# Substitutions in a minibinder against a bacterial uracil-DNA glycosylase-like protein

The starting design is a 63-residue helical minibinder that lies against its target, a bacterial uracil-DNA glycosylase-like domain-containing protein, through its first two helices and adjoining loops. All structures and binding effects described here are model predictions, untested by experiment.

Target: MKNINENAQYKKVPKPQIQKIHLTHPFAPVFDTYSRVLILGSFPSVISRDEQFYYAHSHNRFWHILATLFTPEIDIRAQDRDAKKQFLLTHHIALWDIVRECDICNSSDSTLSNAKPNDISVILSSAKINAIFCNGRKAYELFIRFFGSQMCETQEIKVFLLPSSSPANARYSLEKLVDSWRVVLNYV

Starting design: MEEEYSPREVFLLFIAEILARGRKLTEALFLEFLLEMIEEDEILSESDKEFIERVFSEVRERQ

The predicted pose of the binder on its target:
Amino acid sequence: MKNINENAQYKKVPKPQIQKIHLTHPFAPVFDTYSRVLILGSFPSVISRDEQFYYAHSHNRFWHILATLFTPEIDIRAQDRDAKKQFLLTHHIALWDIVRECDICNSSDSTLSNAKPNDISVILSSAKINAIFCNGRKAYELFIRFFGSQMCETQEIKVFLLPSSSPANARYSLEKLVDSWRVVLNYV
Amino acid sequence: MEEEYSPREVFLLFIAEILARGRKLTEALFLEFLLEMIEEDEILSESDKEFIERVFSEVRERQ
Repeated sequence: MKNINENAQYKKVPKPQIQKIHLTHPFAPVFDTYSRVLILGSFPSVISRDEQFYYAHSHNRFWHILATLFTPEIDIRAQDRDAKKQFLLTHHIALWDIVRECDICNSSDSTLSNAKPNDISVILSSAKINAIFCNGRKAYELFIRFFGSQMCETQEIKVFLLPSSSPANARYSLEKLVDSWRVVLNYV
Repeated sequence: MEEEYSPREVFLLFIAEILARGRKLTEALFLEFLLEMIEEDEILSESDKEFIERVFSEVRERQ
């Protein structure tokens, strides 16, 4: 009986190490004293951080939704950062994200940890905001977690959950997103 | 209504955005993709996970 040769090389691939990656929000909110609605995401994507401006992933539908609602004859998606800022200000839209800094881990449940919020009172004290719109469920959950006790009836600011503009929100077509986001028009 | 993009398509679009900007696909970027899928409550089938992991490895090897 011949022995099986055990010289076959097997390079054992180790499991990935747990790593924490620290992230910070690298750019300013868009608002002025005439802003009437505030749209909040959770934290900018890597593409948006690279571009230093909001919703830069070419398949994120944020700018398409707003163009359809406010300026259907103008394709704001194709315009530069300054034009997009002016579009927001012209339509009384303030724009920011909830998280100022956080860590992410490469665990099985890849999640934000040690999240610290932006101080949205900077906007709320500067402008009479009638409504806050959270772009996606995560943004809404973070909003309630960080600001929920502060947003009581005495401030008279309504807070809405909107379906996410992210391409990862595969359940929503552009048409469904526009329909869901139309409520923004009621508060500008 | 049917989904506009499958989870596999979302991953391929993410890779295309990264590569178009001259970036390398790193483990850190892959972690950010997975976080986004979790935030959108996208449930990945075992075959979707296998596809995504295989494509991640292939792209990394070619870099």

Helix 1 meets target Ile47 and the His57–His59 loop, while helix 2 reaches from target Ile104 to Ala168. Binder Arg21, Arg23, Glu32 and Asp41 form salt bridges with target Glu51, Asp50, Arg49 and Arg137, respectively. Each trial alters the template, meaning the best binder so far.

## Trial 1: Glu4 to tryptophan, Asp41 to glutamate

Tryptophan goes in place of Glu4, which grazes target Ala170 and Ser173, and glutamate in place of Asp41, which pairs with target Arg137. Predicted binding stays about level, and the template stands. Trp4 packs against target Ala170, Tyr172 and Ser173, and Glu41 keeps the salt bridge, so the added surface brings no net gain in this pairing.

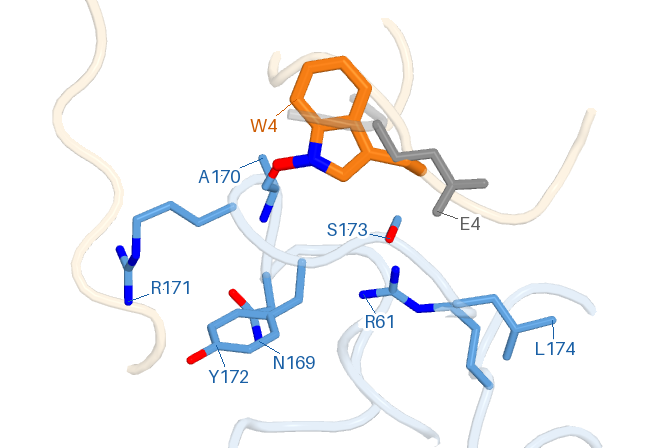
Trp4 (orange) replaces Glu4 (gray) near target Ala170, Tyr172 and Ser173 (blue). Each close-up shows one of several predicted models, with close polar atoms joined by dashes; the text counts only contacts that most of the models share.

## Trial 2: Ile15 to valine

Valine goes in place of Ile15, a helix 1 residue without lasting target contact. The modelled association is about as strong as in the template, which is retained. Val15 likewise stays off the interface, and small contact gains elsewhere make little difference.

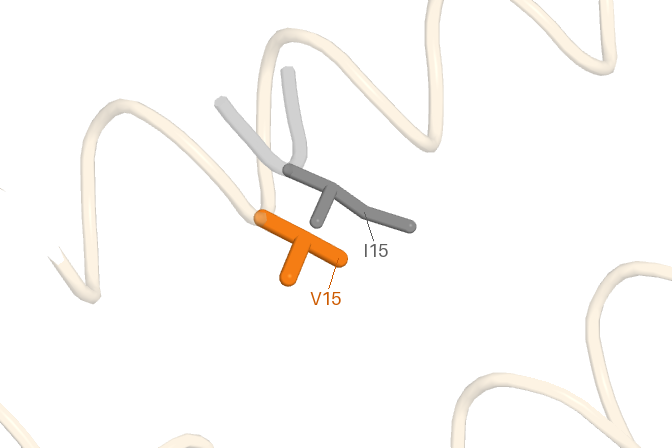
Val15 replaces Ile15, with no target residue close enough to draw.

## Trial 3: Glu17 to lysine

Lysine goes in place of Glu17, which in helix 1 contacts target Ile47 and His57 and hydrogen-bonds to Ser58, including its backbone. The predicted hold loosens sharply, and the variant is discarded. No reliable pose emerges, plausibly because lysine reverses the charge and cannot accept those hydrogen bonds.

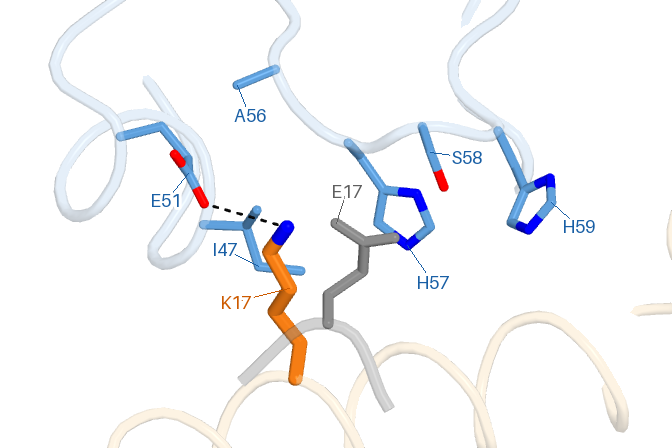
Lys17 replaces Glu17 near target Ile47, His57 and Ser58.

## Trial 4: Arg21 to glutamine

Glutamine goes in place of Arg21, which touches target Ile47 and pairs with Glu51. Predicted binding drops steeply, so arginine stays. The variant cannot be placed with confidence, suggesting that the interface depends on a charge pair that neutral glutamine cannot supply.

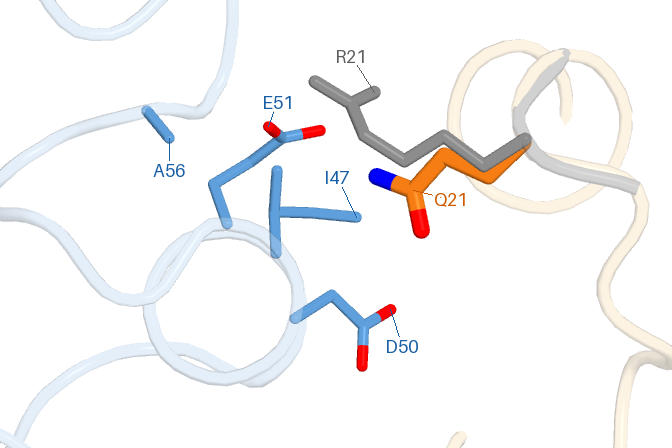
Gln21, overlaid on the template's pose, replaces Arg21 near target Ile47 and Glu51.

## Trial 5: Leu13 to phenylalanine, Leu35 to valine

Phenylalanine goes in place of Leu13, against target His59, and valine in place of Leu35, against target Thr111. The modelled association is stronger, and both enter the template. Each keeps its partner, while binder Val10, Phe14 and Phe30 gain contacts with target Pro167, Val46 and Pro16, respectively. An aromatic ring may suit the histidine, or the smaller valine may let helix 2 settle; their effects cannot be separated.

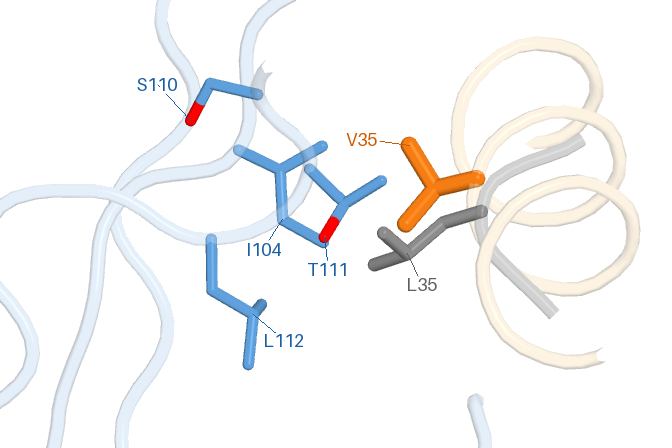
Val35 replaces Leu35 near target Ile104 and Thr111.

## Trial 6: Phe14 to methionine, Glu61 to isoleucine

Methionine goes in place of Phe14, which rests on target Val46, and isoleucine in place of Glu61, off the interface in helix 3. The predicted hold loosens greatly, and neither is kept. The pose becomes uncertain. Losing the rigid ring is a plausible cause, but a new hydrophobic residue on helix 3 could also disturb the binder.

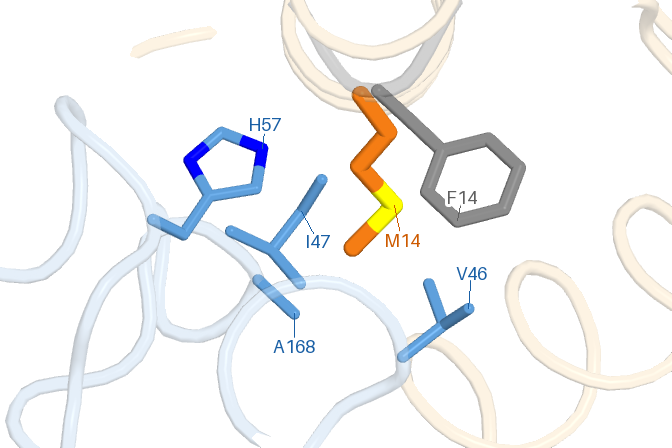
Met14 replaces Phe14 near target Val46 and Ile47.

## Trial 7: Ile38 to alanine

Alanine goes in place of Ile38, which now meets target Thr111 from helix 2. Predicted binding rises, and Ala38 joins the template. It only brushes target Ser110, suggesting that this polar loop accommodates a small side chain better than a branched one.

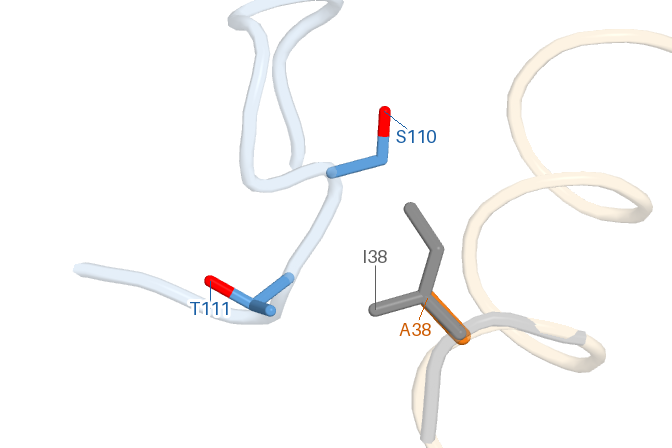
Ala38 replaces Ile38 beside target Ser110 and Thr111.

## Trial 8: Ile43 to glutamate

Glutamate goes in place of Ile43, a loop residue with no persistent target contact. The modelled association is about as strong as before, and isoleucine remains. Glu43 also finds no partner.

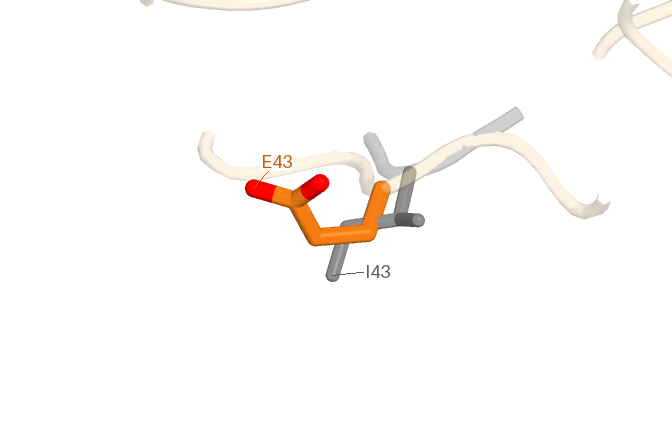
Glu43 replaces Ile43, with no target residue within drawing range.

## Trial 9: Phe13 to methionine, Leu31 to phenylalanine

Methionine goes in place of Phe13, against target His59, and phenylalanine in place of Leu31, against target Ile104, Cys105 and Asn106. The predicted hold is essentially unchanged, as is the template. Met13 keeps its partner, while Phe31 keeps Ile104 and Asn106 but loses Cys105. Both sites may tolerate varied hydrophobic shapes, although opposing effects could cancel.

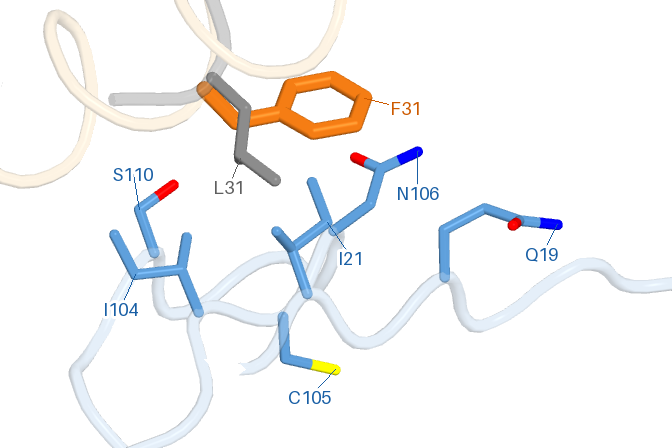
Phe31 replaces Leu31 near target Ile104, Cys105 and Asn106.

## Trial 10: Val10 to leucine

Leucine goes in place of Val10, which covers target Pro167 and Ala168 from helix 1. Predicted binding stays roughly level, and valine is retained. Leu10 covers the same pair, while binder Met37 loses contact with Ala168; the extra bulk apparently adds little.

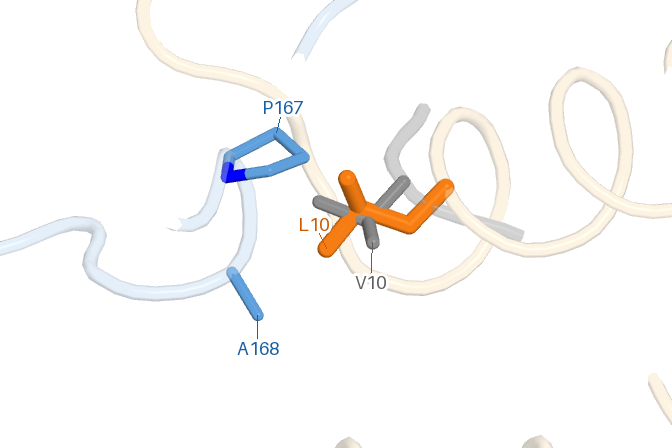
Leu10 replaces Val10 beside target Pro167 and Ala168.

## Trial 11: Glu4 to aspartate

Aspartate goes in place of Glu4, which skims target Ala170. The modelled association about matches that of the template, which stands. Asp4 keeps the charge and the marginal contact, consistent with a peripheral role.

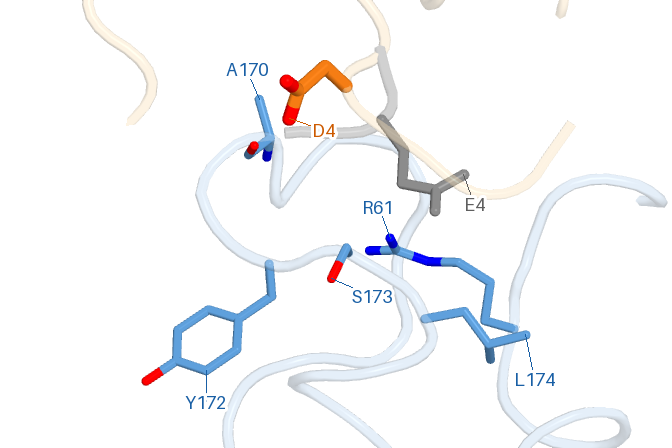
Asp4 replaces Glu4 near target Ala170 and Ser173.

## Trial 12: Val10 to isoleucine, Glu39 to aspartate

Isoleucine goes in place of Val10, over target Pro167 and Ala168, and aspartate in place of Glu39, which meets target Leu112 and Lys138 from helix 2. The predicted hold scarcely changes, and neither is adopted. Ile10 keeps both partners, whereas the shorter Asp39 reaches only Lys138. Binder Phe14 gains target Ile47, perhaps offsetting that loss.

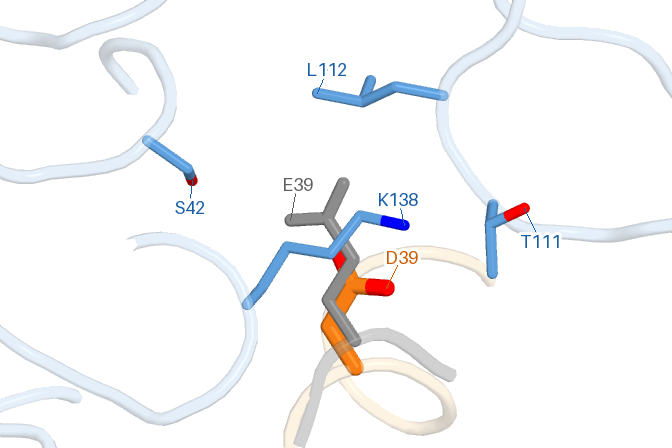
Asp39 replaces Glu39 near target Leu112 and Lys138.

## Trial 13: Glu39 to leucine

Leucine goes in place of Glu39, against target Leu112 and Lys138. Predicted binding rises, and Leu39 is carried forward. It keeps both partners and adds target Thr111, while binder Glu36 gains contact with target Ser45 and a hydrogen bond to the Val46 backbone. The glutamate made no salt bridge here, and leucine probably better matches Leu112 and the lysine's aliphatic stem.

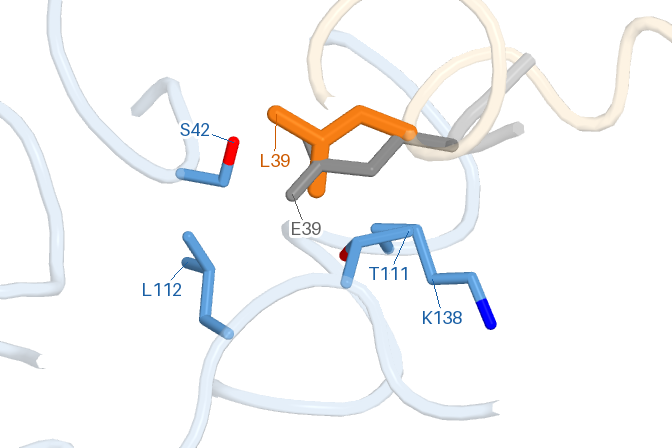
Leu39 replaces Glu39 near target Thr111, Leu112 and Lys138.

## Trial 14: Ile43 to glutamate

Glutamate again goes in place of Ile43, still off the interface, now with Leu39 present. The modelled association is far weaker, and the variant is set aside. No dependable pose is found. The contacts do not explain the contrast with trial 8, though the loop's tolerance may depend on nearby position 39.

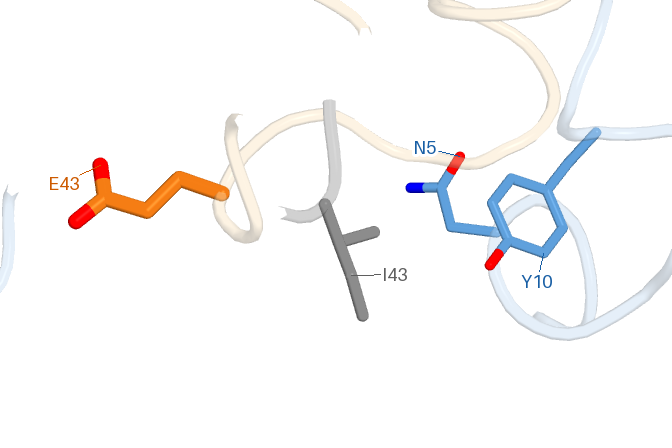
Glu43, overlaid on the template's pose, replaces Ile43, with target Asn5 and Tyr10 drawn.

## Trial 15: Glu42 to valine

Valine goes in place of Glu42, a loop residue in faint contact with target Ala168 and Ala170. The predicted hold tightens, and Val42 enters the template. It packs against Ala168, and binder Glu4 settles onto Ala170. A compact nonpolar group probably suits this alanine patch better than a carboxylate.

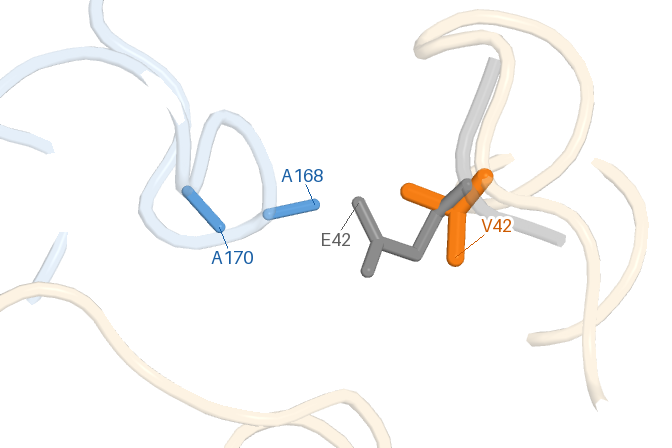
Val42 replaces Glu42 beside target Ala168 and Ala170.

## Trial 16: Arg21 to tyrosine

Tyrosine goes in place of Arg21, the salt-bridge partner of target Glu51. Predicted binding drops sharply, and arginine is retained. Tyr21 touches target Ile47 and hydrogen-bonds to Glu51, but binder Tyr5, Ile18 and Glu36 each lose a contact. As with glutamine, a neutral side chain seems unable to replace the charge pair.

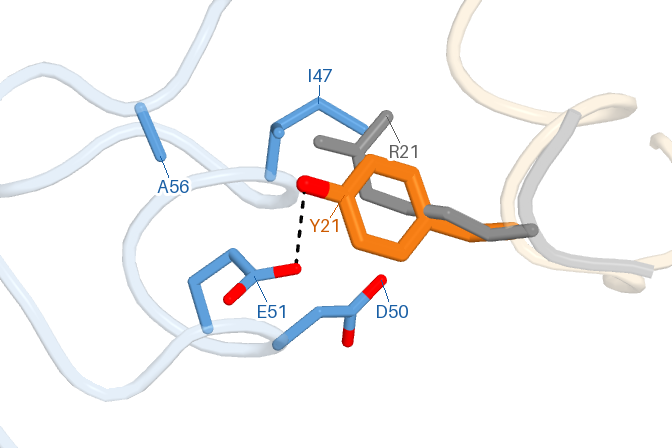
Tyr21 replaces Arg21 near target Ile47 and Glu51.

## Final design and target preferences

The best design, from trial 15, carries Phe13, Val35, Ala38, Leu39 and Val42. It has a confidently modelled interface and is predicted to bind far better than the starting design.

Final design: MEEEYSPREVFLFFIAEILARGRKLTEALFLEFLVEMALEDVILSESDKEFIERVFSEVRERQ

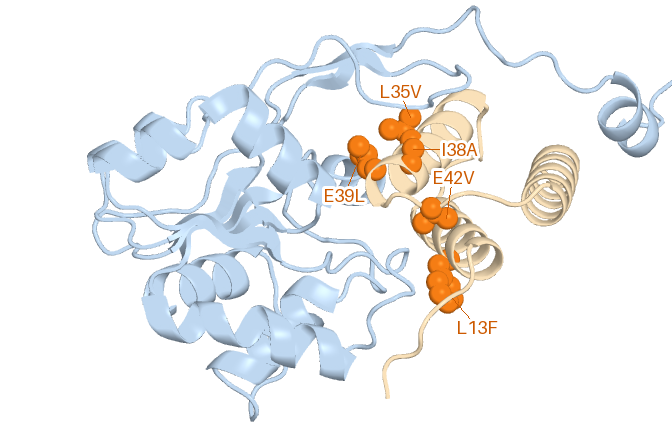
The final complex, with the target pale blue, the binder pale orange and substituted side chains as orange spheres.

The predictions favor two charged anchors on helix 1: Glu17, hydrogen-bonded to target Ser58, and Arg21, paired with target Glu51. Salt bridges from binder Arg23, Glu32 and Asp41 persist, although their necessity is untested.

Around these, the models favor nonpolar side chains sized to the site: alanine at 38 beside target Ser110, leucine at 39 against target Leu112 and Lys138, and valine at 42 on target Ala168. Phe13 on target His59 and Val35, now on target Ile104, are supported only as a pair. Extra bulk at binder positions 4, 10 and 31 shows no benefit in the variants tried.

The predictions argue against reversing the charge at 17, neutralizing 21, placing glutamate at 43 alongside Leu39, and replacing Phe14 and Glu61 together with methionine and isoleucine.